Designing a Minibinder for Archease

The target, archease from an Ignavibacteria bacterium (possibly one domain of the protein): MTYKFLDHTADIGIEVIAPDLKQAFIEAIFGLLELIFNKSFKEFDIKNGFEILEIESNDLESLFVDTLNEILFLIDSRKIIPLKPEIIVMSNNTLKLKYNPMNFDYSKFPVQLYVKAVTYHQLEINQSNELTTIKFYLDI

The starting design, a 74-residue minibinder: DDYDVDFDKLSEEEQKAYKRFVEIYEDFKKGKVKESYSKLRIYFKHFKPYLKSKELLKFIEKLFKEMKKALKKQ

Here is the predicted structure of the unmutated complex.
């Protein structure tokens, strides 16, 4: 599974490729964090407990957008980076996200790109038996 | 900013919330309806335990009404 930044266009976006939908959402979280901080958090962890965030939406596209915008809320309003993100329960319009919250400040983890929102603009979620891809774009 | 909310009478957490809701509303007015509604729901969910001001709650209610109306037109 992997992600890549779509920065050769006028818009800034991310494309993720993963074996299934849960892992695609997780890969999108990692891609968003790397875009914001210019640093991969895939190998980061903290042994300081965990939090569970419950997300309810109207459909799959809304669930994706709401999930990523919840990540932006954690960064912007709580000043935490959600390490080791894991989706422990998922349906077609709900999920529970588990993560290990790492407090940060901008002196140690400077923001390289300010992201206002994850958008519905050209959002694509494609699922097959073997592969899930998600392409999404950001409001900066 | 003057949405019938006296900023100085708000608690510290309510001041943070107000600033975010104003930003969300400004983006909504620029046409970012679905994304602004996503953020409105998220920020309201997380700030709700701190929201005591009737003025602020009225402002947030106005935002929900306007954004729901705009979504129905799409």
């Amino acid at each position: 599974m992997t992600y890549k930044f779509l920065d050769h266009t006028a818009d800034i976006g991310i494309e993720v490729i993963a074996p299934d939908l849960k892992q695609a959402f997780i890969e999108a979280i990692f891609g968003l964090l790397e875009l914001i901080f210019n640093k991969s958090f895939k190998e980061f962890d903290i042994k300081n407990g965990f939090e569970i965030l419950e997300i309810e939406s109207n459909d799959l596209e809304s669930l994706f957008v709401d999930t990523l915008n919840e990540i932006l809320f954690l960064i912007d309003s709580r000043k935490i980076i959600p390490l080791k993100p894991e989706i422990i329960v998922m349906s077609n319009n709900t999920l529970k996200l588990k993560y290990n919250p790492m407090n940060f400040d901008y002196s140690k983890f400077p923001v390289q790109l300010y992201v206002k929102a994850v958008t519905y603009h050209q959002l694509e979620i494609n699922q097959s038996n073997e592969l899930t891809t998600i392409k999404f774009y950001l409001d900066i | 900013d003057d949405y019938d909310v006296d900023f100085d009478k708000l608690s510290e957490e309510e001041q943070k919330a107000y600033k975010r809701f104003v930003e969300i509303y400004e983006d909504f007015k620029k046409g970012k309806v679905k994304e602004s509604y996503s953020k409105l729901r998220i920020y309201f969910k997380h700030f709700k335990p701190y929201l005591k001001s009737k003025e602020l709650l009225k402002f947030i209610e106005k935002l929900f009404k306007e954004m729901k109306k705009a979504l129905k037109k799409q």

The site centred on a target helix carrying Asp66, Asn69, Glu70, Phe73 and Asp76, flanked by a strand and loop running from Lys116 to Tyr120 and by the strand residue Asp139. The binder's second helix made most of the starting contacts, with others from its first helix and the connecting loop. All structures and outcomes here were computed, and no affinity measurement supports them. Each step compared one replacement in the binder with the parent sequence, meaning the best design up to that point.

Step 1. Changing tyrosine 43 to phenylalanine, in the second helix, made the design rank worse. Either ring packed against the target's Phe73, but the binder's Arg20 lost its salt bridge to the target's Asp76. The tyrosine hydroxyl may have helped organize this polar corner of the interface, and tyrosine was kept.

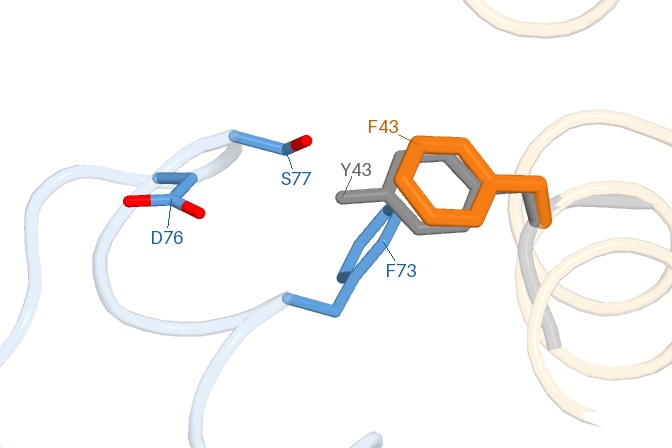
Tyrosine 43 to phenylalanine near target Phe73, Asp76 and Ser77, with the old side chain in gray, the new one in orange and the target's residues in blue. Here and below, any dashes link polar atoms that lie close in one sampled model; only those that persist from model to model count as bonds in the text.

Step 2. Replacing lysine 19 in the first helix with aspartate left the ranking about level. Neither side chain made steady contact with the target, which probably explains why even a charge reversal mattered so little. The parent sequence stayed as it was.

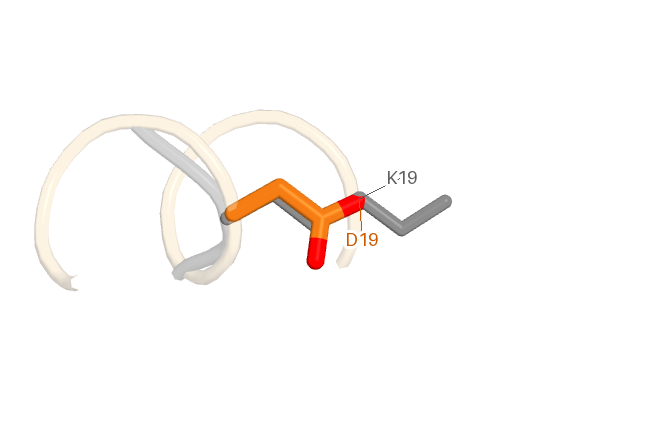
Lysine 19 to aspartate, with no target residue close enough to draw.

Step 3. With aspartate 27 changed to tryptophan, also in the first helix, the modelled interface deteriorated sharply. Aspartate had formed a salt bridge with the target's Lys116, despite lying near the like-charged Asp139. Tryptophan rested against the target's Ala117 and Asp139 and hydrogen bonded to the latter, while the binder's Arg20 traded its salt bridge with target Asp76 for a backbone hydrogen bond. The new contacts apparently could not repay two lost charge pairs, so aspartate remained.

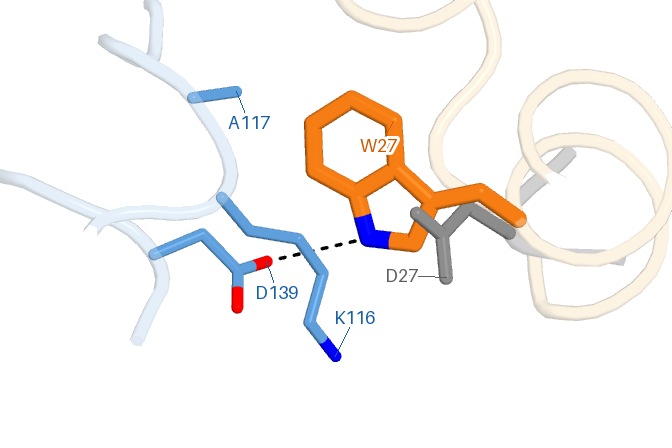
Aspartate 27 to tryptophan near target Lys116, Ala117 and Asp139.

Step 4. Arginine 41 to lysine, in the second helix, brought no clear predicted gain or loss. Both residues formed a salt bridge with the target's Asp66, suggesting that either positive group could serve. The replacement was not carried forward.

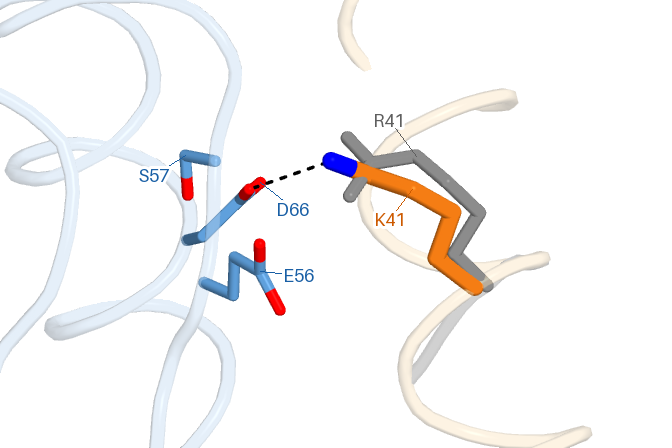
Arginine 41 to lysine near target Glu56, Ser57 and Asp66.

Step 5. Lysine 32 to histidine, in the connecting loop, gave a predicted loss. Lysine had lain against the target's Asp139 and formed a salt bridge with it, although the target's positive Lys116 was close by. Histidine only grazed Asp139. Being shorter and mostly neutral, it probably lacked both the reach and the charge, and lysine was retained.

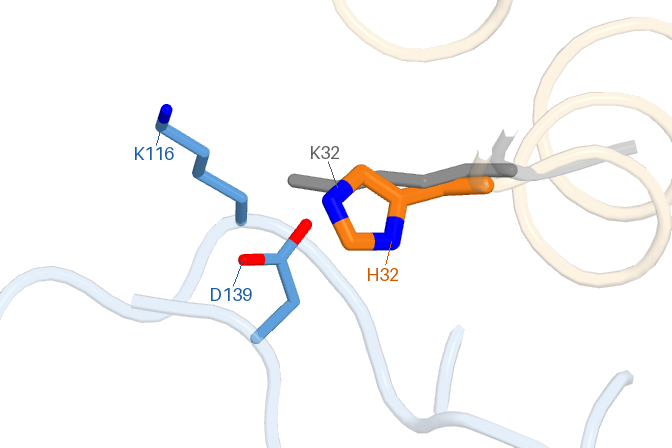
Lysine 32 to histidine near target Lys116 and Asp139.

Step 6. Changing lysine 39 to arginine, in the second helix, improved the modelled interface. Lysine had donated a hydrogen bond to the backbone of the target's Lys116, whereas arginine packed against both Lys116 and Ala117. Its broad, flat guanidinium group may have covered this strand better than a small amino group could. The Arg39 design became the parent sequence.

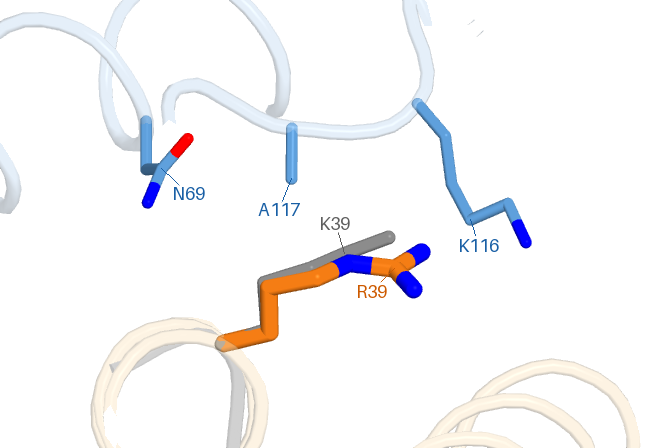
Lysine 39 to arginine near target Asn69, Lys116 and Ala117.

Step 7. Phenylalanine 7 to tyrosine, in the loop before the first helix, ranked about the same as the parent sequence. Neither ring touched the target consistently. Elsewhere, the binder's Glu23 came to rest against the target's Lys116, without evident benefit. Phenylalanine stayed.

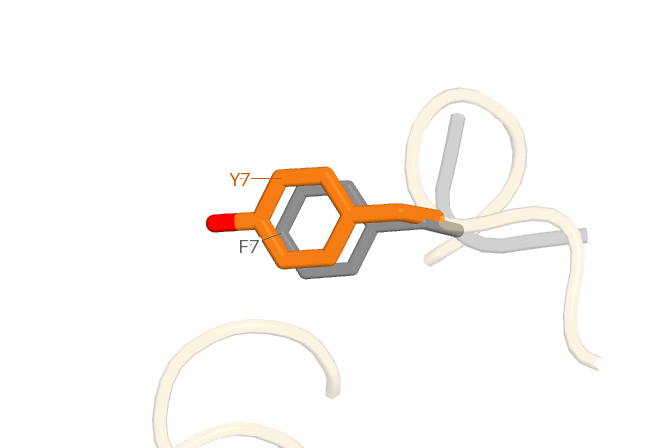
Phenylalanine 7 to tyrosine, with no target residue within drawing range.

Step 8. Lysine 34 to arginine, in the second helix, left the modelled interface essentially unchanged. Each side chain packed on the target's Tyr120. Both offer a long carbon stem and a positive tip that can lie against an aromatic ring, which may have made them interchangeable. Lysine was kept.

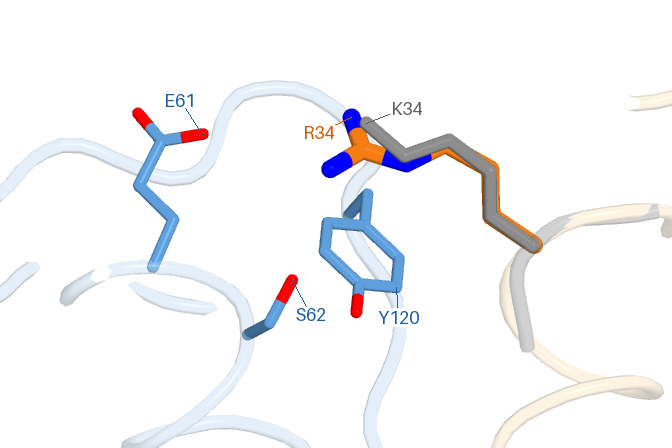
Lysine 34 to arginine near target Glu61, Ser62 and Tyr120.

Step 9. Serine 38 to lysine, in the second helix, produced a large predicted loss. Serine had hydrogen bonded to the target's Asp66 and Asn69. The lysine variant could not be placed on the target with confidence, so its contacts were unknown. A plausible reading is that the helices approached too closely here for a long side chain, even one attracted to the nearby acid. Serine remained.

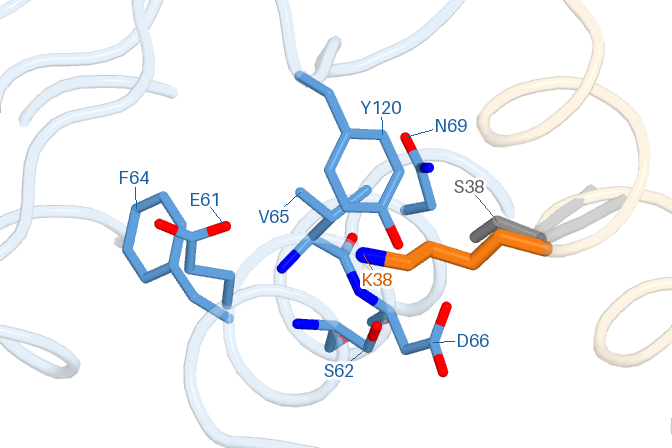
Serine 38 to lysine, with the variant laid onto the parent's pose near target Val65, Asp66, Asn69 and Tyr120.

Step 10. With lysine 16 changed to leucine, in the first helix, the design ranked better. Lysine had made no steady contact, but leucine packed on the target's Ser77. The binder's Glu13 gained a salt bridge to target Arg78, and the binder's Arg20 added hydrogen bonds to target Ser77 and the Asp76 backbone. Two packing contacts faded, binder Arg39 with target Lys116 and binder Ile42 with target Phe73. Removing a positive charge near Arg78 and supplying a nonpolar surface probably let the first helix settle closer. Leu16 joined Arg39 in the parent sequence.

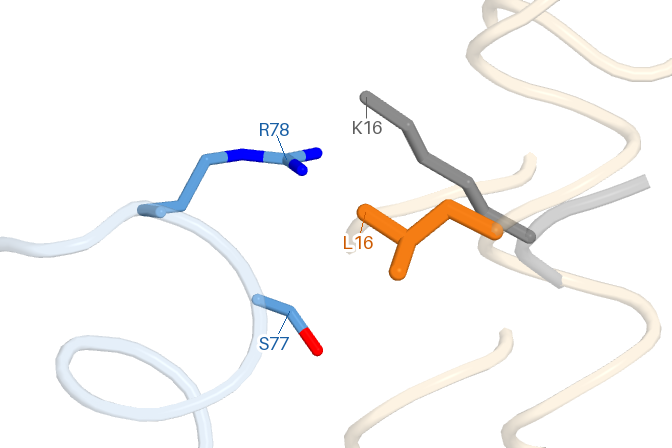
Lysine 16 to leucine near target Ser77 and Arg78.

Step 11. Arginine 39 to glutamine made the modelled interface deteriorate greatly. In the current parent, arginine both hydrogen bonded to the backbone of target Lys116 and packed on Ala117. Glutamine kept only the hydrogen bond, and the binder's Glu13 and Leu16 lost their hold on target Arg78 and Ser77, despite some new contacts from the second helix. Since lysine had also made that bond, arginine's advantage over both seemed to lie in its extra packing. Arginine stayed.

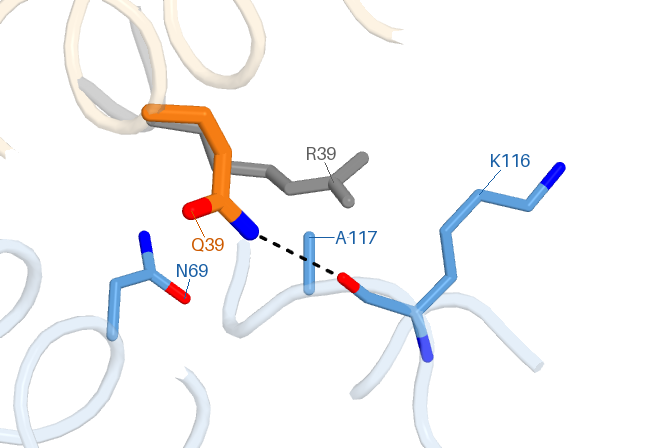
Arginine 39 to glutamine near target Asn69, Lys116 and Ala117.

Step 12. Shortening glutamate 23 to aspartate, in the first helix, hardly moved the ranking. The charge was conserved, and in this background neither residue had a steady partner on the target. The parent sequence was unchanged.

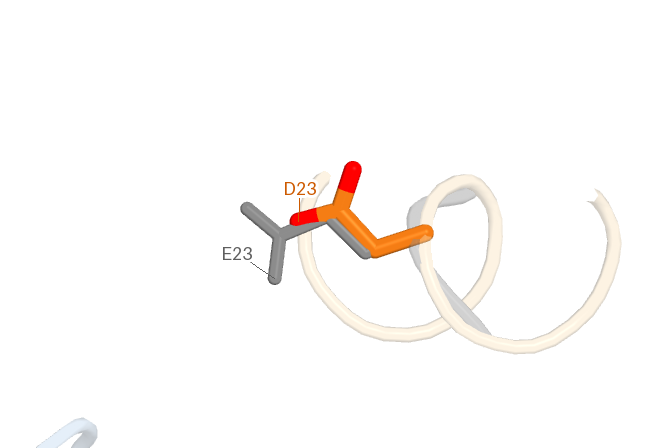
Glutamate 23 to aspartate, with no target residue near enough to show.

Step 13. Glutamate 13 to phenylalanine, in the first helix, ranked far worse. The salt bridge to the target's Arg78 disappeared, and the ring found no lasting contact. The binder's Leu16 also left target Ser77, and its Arg20 lost the hydrogen bonds gained in step 10. Although the second helix recovered some packing, the charge pair appeared to be an important fastening for this end of the first helix. Glutamate was retained.

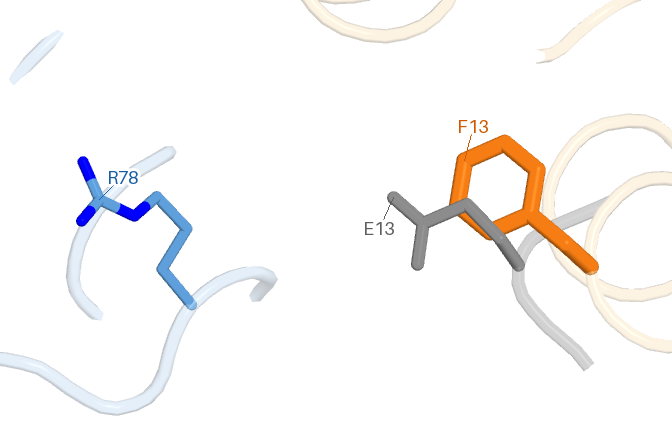
Glutamate 13 to phenylalanine near target Arg78.

Step 14. Lysine 34 to arginine, now in the parent carrying Leu16, again made no appreciable predicted difference. Both side chains still lay against the target's Tyr120, so the tolerance seen in step 8 held in the new background. Lysine remained.

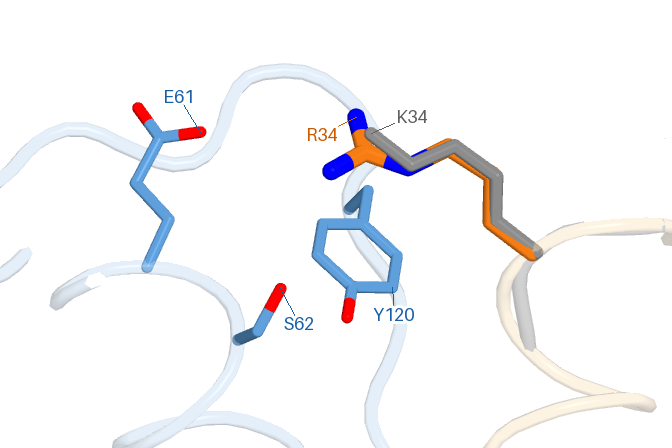
Lysine 34 to arginine in the Leu16 background, near target Glu61, Ser62 and Tyr120.

Step 15. A large predicted loss followed the change of phenylalanine 47 to valine, in the second helix. Phenylalanine had packed on the target's Phe73, whereas the smaller valine made no steady contact. The binder's Glu13 and Leu16 also let go of target Arg78 and Ser77, and packing gained elsewhere did not compensate. The ring probably both covered Phe73 and supported the neighbouring first helix, and it was kept.

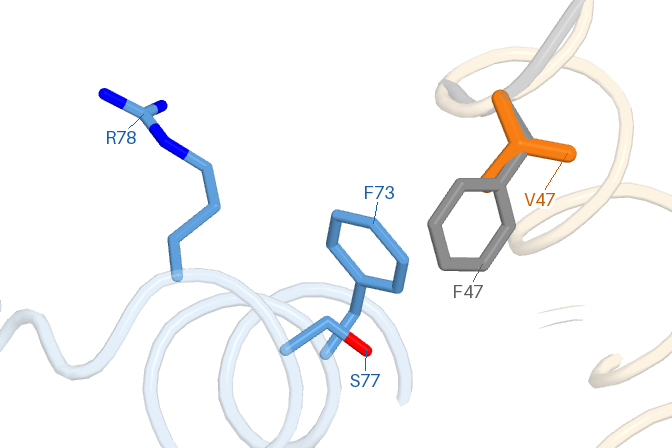
Phenylalanine 47 to valine near target Phe73, Ser77 and Arg78.

Step 16. Isoleucine 42 to leucine, in the second helix, ranked much worse. Isoleucine had packed on the target's Asp66, Asn69 and Glu70, and leucine exchanged the Asp66 contact for one with Phe73. The binder's Ser38 lost its hydrogen bond to target Asp66 and gained one to Tyr120, while the salt bridge from binder Arg20 to target Asp76 broke. These isomers differ only in branching, so a close fit of shape was the likely requirement. Isoleucine stayed.

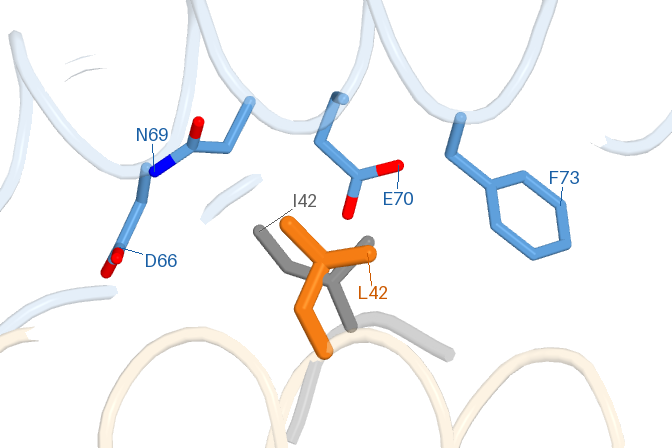
Isoleucine 42 to leucine near target Asp66, Asn69, Glu70 and Phe73.

Step 17. Lysine 58 to alanine, in the third helix, was neutral in the ranking. Neither residue made steady contact with the target, and the replacement was not adopted.

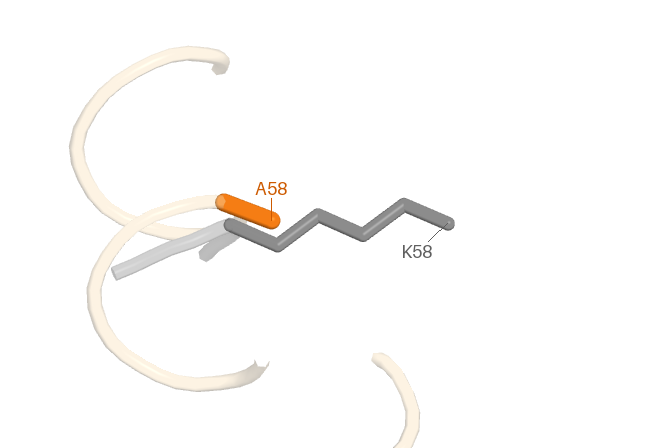
Lysine 58 to alanine, with no target residue close enough to appear.

The best design was the parent sequence from step 10, carrying lysine 39 to arginine and lysine 16 to leucine. It ranked far better than the start, and its interface was predicted with confidence.

Its sequence: DDYDVDFDKLSEEEQLAYKRFVEIYEDFKKGKVKESYSRLRIYFKHFKPYLKSKELLKFIEKLFKEMKKALKKQ

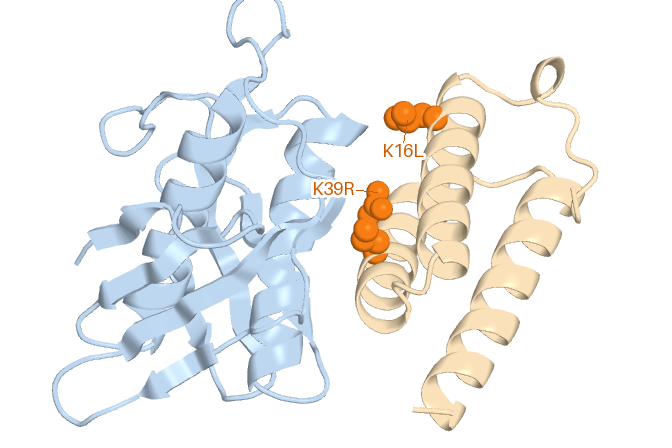
The final complex, with the target in pale blue, the binder in pale orange and the side chains that differ from the start as orange spheres.

Against this target, the predictions favored a closely fitted second helix: a small polar Ser38 facing target Asp66 and Asn69, a beta-branched Ile42 beside it, aromatic Tyr43 and Phe47 on target Phe73, and Arg39 along target Lys116 and Ala117. Around that centre they favored complementary charges, pairing binder Glu13 with target Arg78, binder Asp27 with target Lys116 and binder Lys32 with target Asp139, together with a nonpolar Leu16 against target Ser77. Binder Arg20, Lys45 and His46 also contacted the target's acidic residues, but were never varied.

Lysine and arginine served about equally at binder positions 34 and 41, and replacements at 7, 19, 23 and 58, which lacked steady contacts, changed little. The predictions argued against lysine's bulk at 38, altered branching at 42, a shorter side chain at 39, loss of the hydroxyl at 43 or the ring at 47, and giving up the salt bridges at 13, 27 or 32.